Client: The target is a SPOR domain-containing protein from Nocardia, possibly just one domain of it, and the binder is an 84-residue minibinder.

Target sequence: MIKGVLIAESLVAGAKIEAIPLTLTGVYRVAVTDAADYQPPVWTIMYFDADDANADTLAERFADQLDAPGWYVDMHNDTTVYVVFPGKVFRYAIGDPAGRAEAVAYATGVAGVPDTQLWGEGNTPDPALT

Starting binder: SERVRRLLELIERLREAKDPEERRRIVREIIRVMREYGIRGENVEFGKPPQSKMYIVIVDTPSGTLIFLVTKEEAEELRREMSQ

Predicted structure:
Amino acid sequence: MIKGVLIAESLVAGAKIEAIPLTLTGVYRVAVTDAADYQPPVWTIMYFDADDANADTLAERFADQLDAPGWYVDMHNDTTVYVVFPGKVFRYAIGDPAGRAEAVAYATGVAGVPDTQLWGEGNTPDPALT
Amino acid sequence: SERVRRLLELIERLREAKDPEERRRIVREIIRVMREYGIRGENVEFGKPPQSKMYIVIVDTPSGTLIFLVTKEEAEELRREMSQ
Repeated sequence: MIKGVLIAESLVAGAKIEAIPLTLTGVYRVAVTDAADYQPPVWTIMYFDADDANADTLAERFADQLDAPGWYVDMHNDTTVYVVFPGKVFRYAIGDPAGRAEAVAYATGVAGVPDTQLWGEGNTPDPALT
Repeated sequence: SERVRRLLELIERLREAKDPEERRRIVREIIRVMREYGIRGENVEFGKPPQSKMYIVIVDTPSGTLIFLVTKEEAEELRREMSQ
């Protein structure tokens, strides 16, 4: 089971993701206080589940549709973290510090992700509110 | 209701506040009003949005659901205080 989170505003105008079943597990529209200058002040945060069989295809669809700079999608299953940037997909085992470090270096050095917006260390996205 | 209106005012003030001590005071007032309204820990949920250091707080009230962002420290205080 893939668990992921999408900020709808991170997708380019005209983006489409078709024929890949997603289960929305939560949708939250929030006014954010720490958005970067290029990010809108209100985000539509969409938590989703997806079939493991679709993980690679879904990651590629997100890579094709993500706006730049500074956006990414992170998702995971029981074994693997996927971090997707515009035109780039990173995959690493959960708990792999080297794999995470490589993706973080790309996030801050190439993708323009602020330090304050990185995903959790050794972790996956929080799929549920607790 | 008057209490939900008060909570909405405090949430807006929290969103605008940047000083940690001012934010802490506002969070404590939110907790006080929630307790007076009868909101319990089972009515409060926390989430972690992507690309933010903030936490989502979701409060179910009889008048509707309130959603707002807090710092990690503020979320920990809310979780601790609302579980009493």

Where does the binder sit?

Consultant: Against the target's strands and neighbouring loops. Binder P50 lies on target V5, I7 and I45, while binder Q51 reaches among target I7, W43, W71, Y72 and Q117. Every structure and effect we discuss is computed, not measured.

Client: Taking the start as our reference, is S to K at position 52 a stronger binder?

Consultant: No, it is predicted to be far weaker. Binder S52, in a loop, hydrogen-bonds to target D34. Lysine might seem to suit that acid, but the variant cannot be placed reliably, perhaps because the long side chain lacks room.

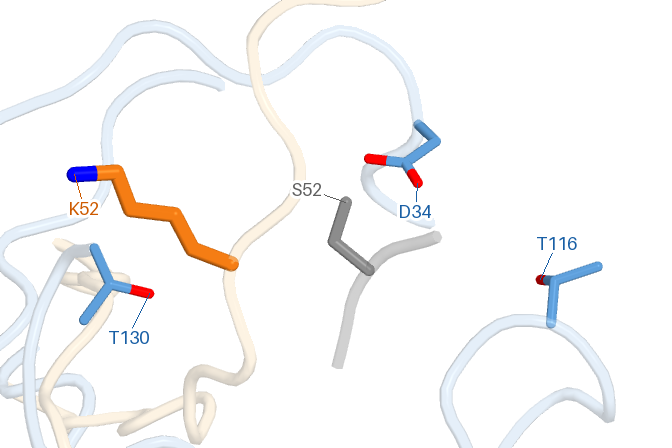
S to K at position 52, overlaid on the reference pose, with the old side chain gray, the new orange, and target D34, T116 and T130 blue. Throughout, dashed lines are the polar contacts of just the one model drawn; some don't hold up in repeat predictions, and the text doesn't count them.

Client: What is your verdict on P to I at position 49 with L to E at position 69?

Consultant: Favourable; predicted binding goes up. In the binder's loop, P49 only grazes the target, whereas I49 rests on target V32, W43 and I45. On the third strand, E69 trades leucine's contact with target V32 for hydrogen bonds to T33. Either mutation could be responsible, and both enter the reference.

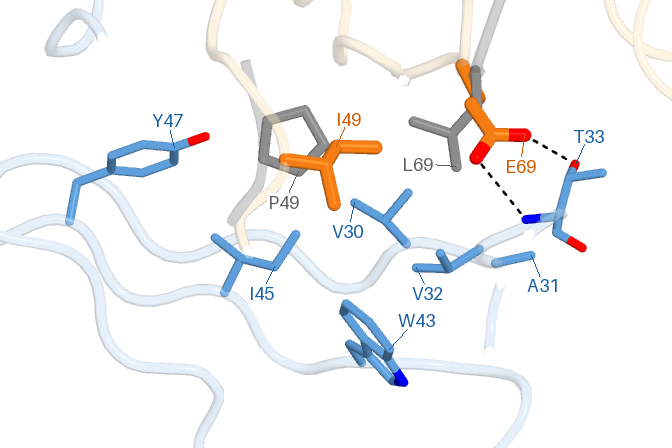
P to I at position 49 and L to E at position 69, with target V32, T33, W43 and I45.

Client: Would S to A at position 52 improve our hit?

Consultant: No, a predicted setback. Alanine touches target W43 but cannot hydrogen-bond to D34, and contacts with target P127 and T130 disappear, though others form. Both substitutions here suggest a preference for a small, polar residue.

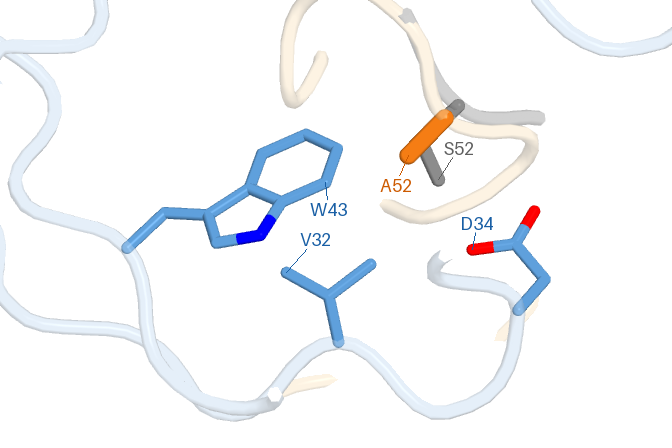
S to A at position 52, with target V32, D34 and W43.

Client: Summarise the effect of F to T at position 46 with Q to L at position 51.

Consultant: Greatly reduced binding is predicted. Binder T46 keeps the backbone hydrogen bond to target T130. Binder L51 retains glutamine's neighbours but loses its hydrogen bonds to target Q117 and the backbone of G70 and Y72. That plausibly hurts, though threonine may contribute.

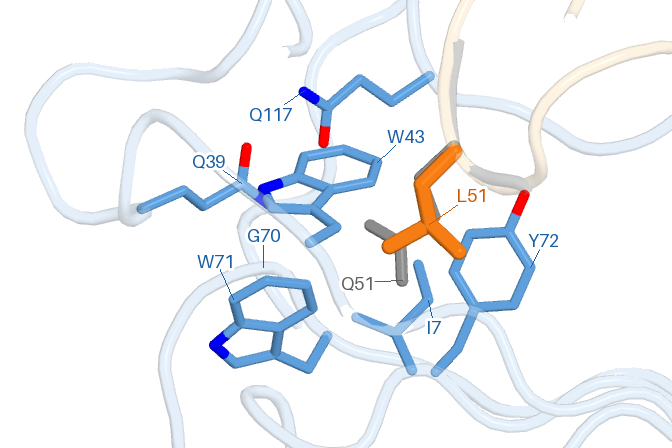
Q to L at position 51, with target W43, G70, Y72 and Q117.

Client: Does I to L at position 49 with E to V at position 69 bind more strongly than the reference?

Consultant: No, it is modelled as about equivalent. Binder L49 keeps target V32 and I45 but loses W43, and V69 gives up the hydrogen bonds to target T33, so those may be dispensable. The reference stays.

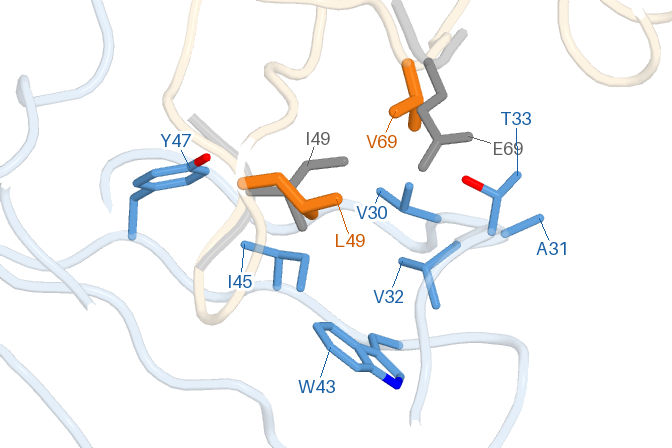
I to L at position 49 and E to V at position 69, with target V32, T33, W43 and I45.

Client: How do you judge E to R at position 76?

Consultant: Favourably; computed binding rises, and R76 joins the reference. Neither residue, on the binder's third helix, touches the target consistently here, so contacts do not explain the gain. The charge reversal might act at a distance.

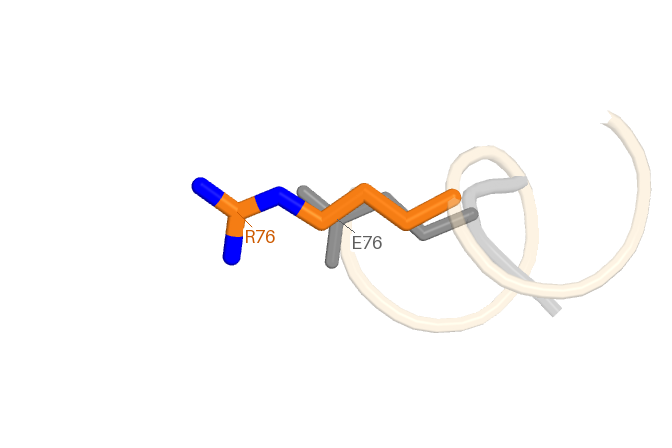
E to R at position 76, with no target residue near enough to draw.

Client: Would switching to E to I at position 45 plus P to L at position 50 help?

Consultant: No, a large setback is predicted. In the reference, binder E45 touches target T130, and P50 nestles against target V5, I7 and I45. The variant has no dependable placement. Proline's compact ring may shape the loop, but its role is not isolated.

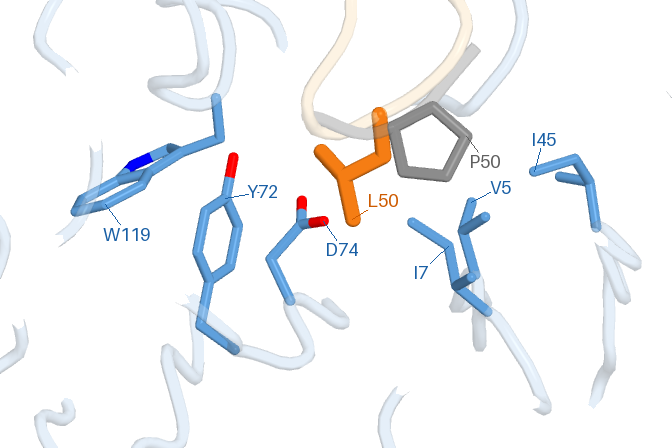
P to L at position 50, with target V5, I7 and I45.

Client: What follows from I to M at position 56 with E to L at position 69?

Consultant: Reduced predicted binding. On the binder's second strand, methionine covers target Y28, V30 and Y47 as isoleucine does. Binder L69 loses the hydrogen bonds to target T33, and I49 leaves target V32. Since the earlier valine variant tolerates losing those bonds, they are probably not the whole explanation.

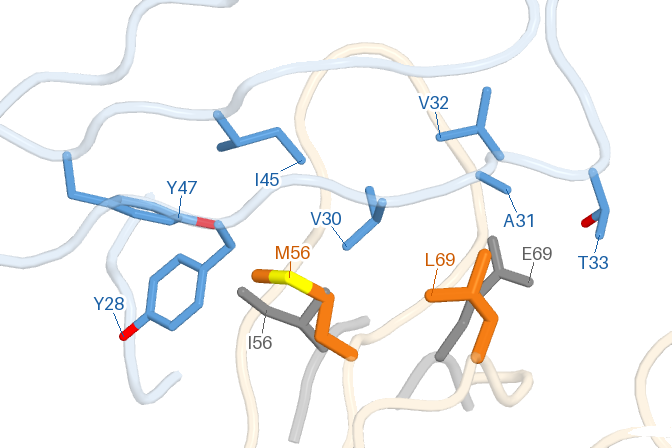
I to M at position 56 and E to L at position 69, with target Y28, V30, T33 and Y47.

Client: Is Q to L at position 51 with K to S at position 53 stronger?

Consultant: No, far weaker in the prediction, with no trustworthy bound arrangement. Binder K53 normally touches target T116 and bonds through its backbone to D34. Leucine again removes glutamine's polar group, a likely but unproven cause.

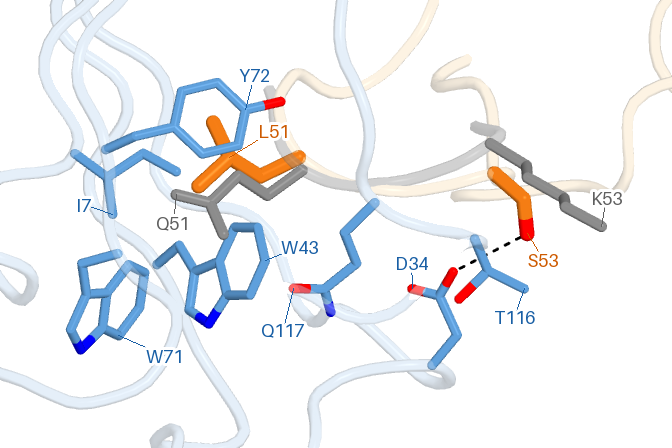
Q to L at position 51 and K to S at position 53, with target D34, Y72, T116 and Q117.

Client: Your verdict on E to L at position 45 with Q to Y at position 51?

Consultant: Unfavourable; expected binding falls sharply. Binder L45 still touches target T130. Tyrosine keeps a hydrogen bond to target Y72 but not to G70 or Q117, and binder I49 loses its hydrophobic contacts. The bulky ring may distort the loop.

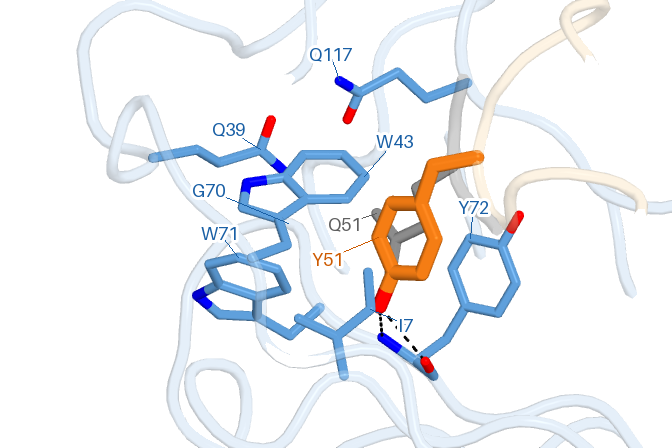
Q to Y at position 51, with target G70, Y72 and Q117.

Client: Would Q to N at position 51 with E to Q at position 69 improve on the reference?

Consultant: No, a major predicted setback. Asparagine still bonds to target G70 and Q117, but now bonds to Y72 through its own backbone. Binder Q69 moves from target T33 to V30 and A31. The shorter amide at 51 may fit poorly, though either mutation could matter.

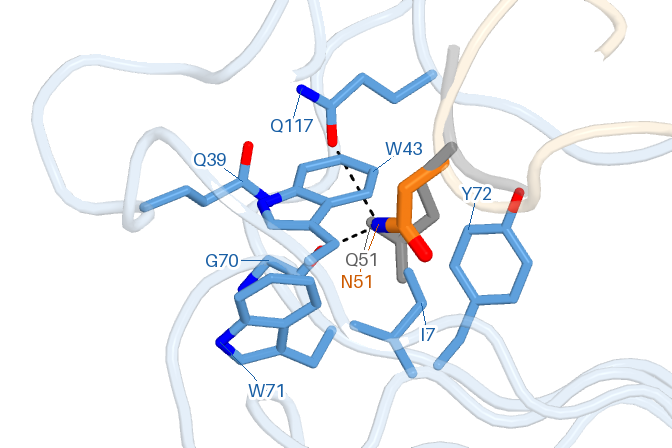
Q to N at position 51, with target G70, Y72 and Q117.

Client: Sum up F to V at position 46.

Consultant: Reduced binding, as modelled. This first-strand residue keeps its backbone bond to target T130, but binder K48 loses target P127 and binder I49 loses target V32. The aromatic ring may help position its neighbours.

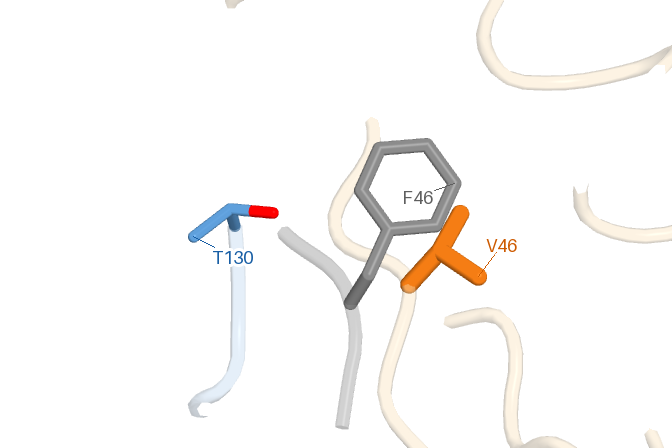
F to V at position 46, with target T130.

Client: Is F to I at position 46 with I to M at position 58 a stronger binder?

Consultant: No, it is expected to be much weaker. Binder M58 keeps target Y28, but position 46 loses its bond to target T130, and binder I56 leaves target Y28 and Y47. This fits a supporting role for phenylalanine, without clearing methionine.

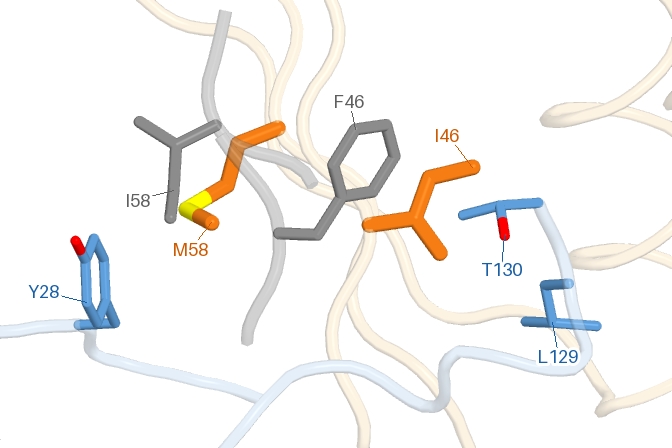
F to I at position 46 and I to M at position 58, with target Y28, L129 and T130.

Client: How would you rate M to K at position 54?

Consultant: Neutral; predicted binding is roughly flat. In the binder's loop, methionine only brushes target T33 and D34, while lysine hydrogen-bonds to T33. Losses elsewhere, including binder K53's backbone bond to target D34, may offset the gains. The reference keeps M54.

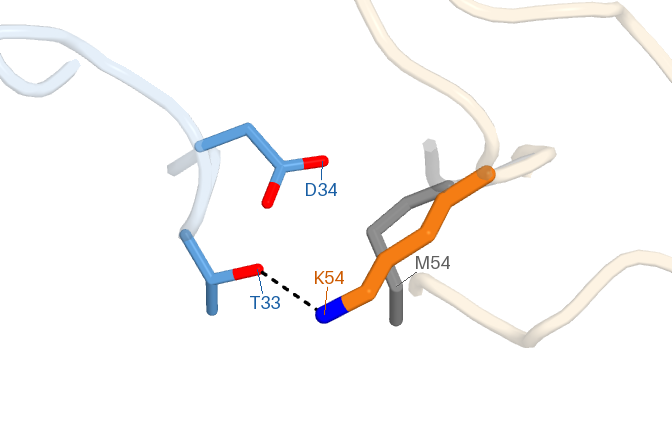
M to K at position 54, with target T33 and D34.

Client: Would adopting I to W at position 49 with I to F at position 56 advance our hit?

Consultant: No, a severe computed setback. Binder W49 leaves target V32 and W43 for Y28 and V30, which binder I56 previously covered, and F56 hardly reaches the target. The whole binder shifts, suggesting that the rings together are too bulky.

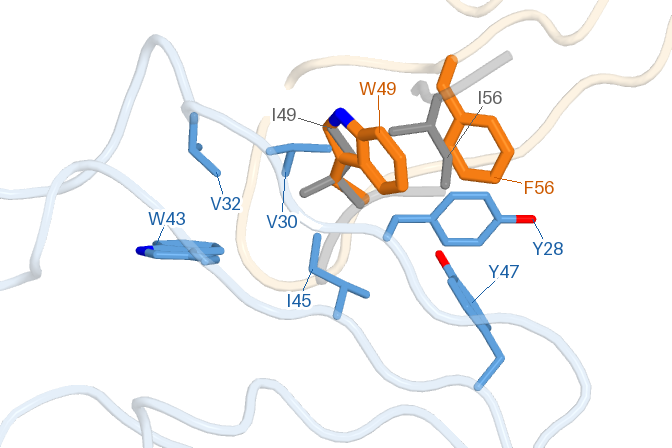
I to W at position 49 and I to F at position 56, with target Y28, V30, V32 and W43.

Client: What is the consequence of I to V at position 39?

Consultant: Essentially unaltered predicted binding. Neither residue in this binder loop makes lasting contact with the target, and the reference keeps isoleucine.

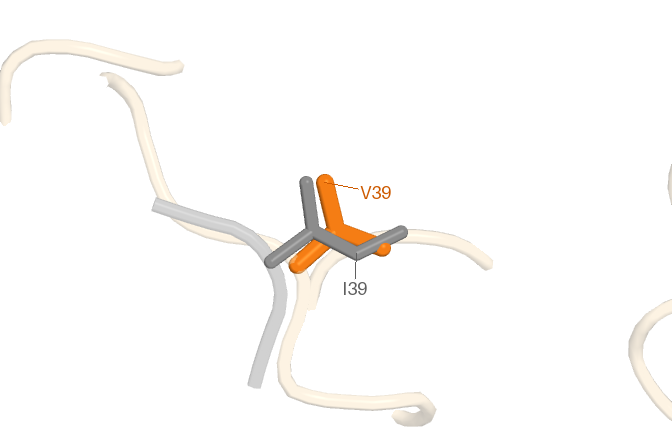
I to V at position 39, with no target residue near enough to draw.

Client: Is M to K at position 54 with I to M at position 56 stronger than the reference?

Consultant: Yes, it is predicted to be stronger, and both are kept. Unlike M54, binder K54 hydrogen-bonds to target T33 and now forms a salt bridge with D34. Binder M56 adds target I45 to Y28, V30 and Y47. Lysine alone is neutral and M56 never appears alone, so the gain may come from methionine or from the pairing.

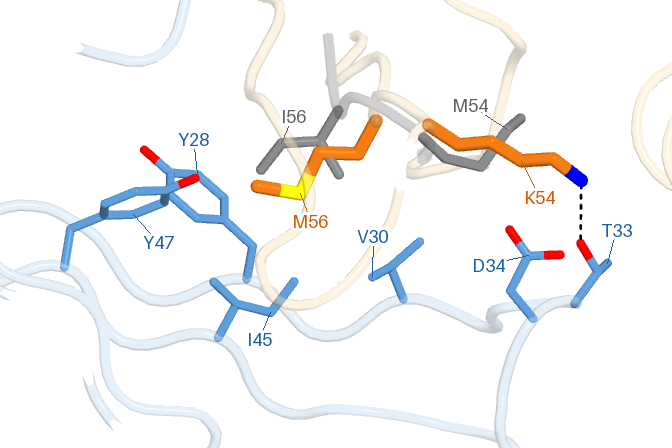
M to K at position 54 and I to M at position 56, with target Y28, T33, D34 and I45.

Client: Which design is best overall?

Consultant: That variant, which carries I49, K54, M56, E69 and R76. It is predicted to bind far better than the start, with a confidently modelled interface.

Final binder: SERVRRLLELIERLREAKDPEERRRIVREIIRVMREYGIRGENVEFGKIPQSKKYMVIVDTPSGTLIFEVTKEEARELRREMSQ

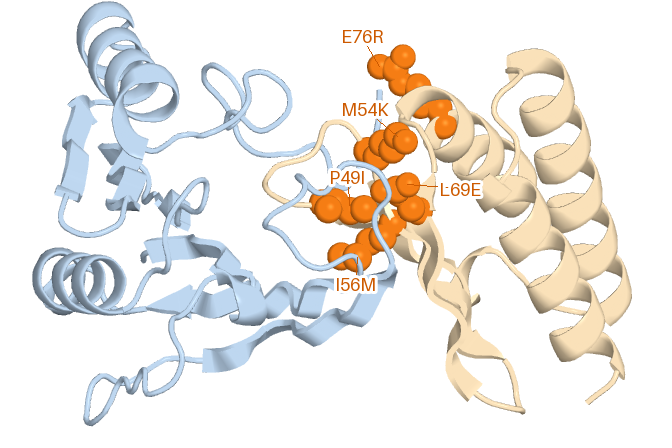
The final complex, with the target pale blue, the binder pale orange and the mutated side chains as orange spheres.

Client: So what does this target want from a binder?

Consultant: The predictions favour a loop with a medium aliphatic residue at 49 and proline at 50 against the target's hydrophobic strands, glutamine at 51 bonding to target G70, Y72 and Q117, and a small, polar serine at 52. They also favour lysine at 54 beside target D34, paired with flexible, hydrophobic methionine at 56. Around that core, binder F46 rests on target L129, binder R76 bonds to the backbone of target T130 in the final complex, and binder E69 bonds to target T33, though it seems more replaceable.

They disfavour lysine or alanine at 52, smaller side chains at 46, aromatic rings at 49 and 56 together, and every variant that replaces P50 or Q51, although each of those also carries a second mutation.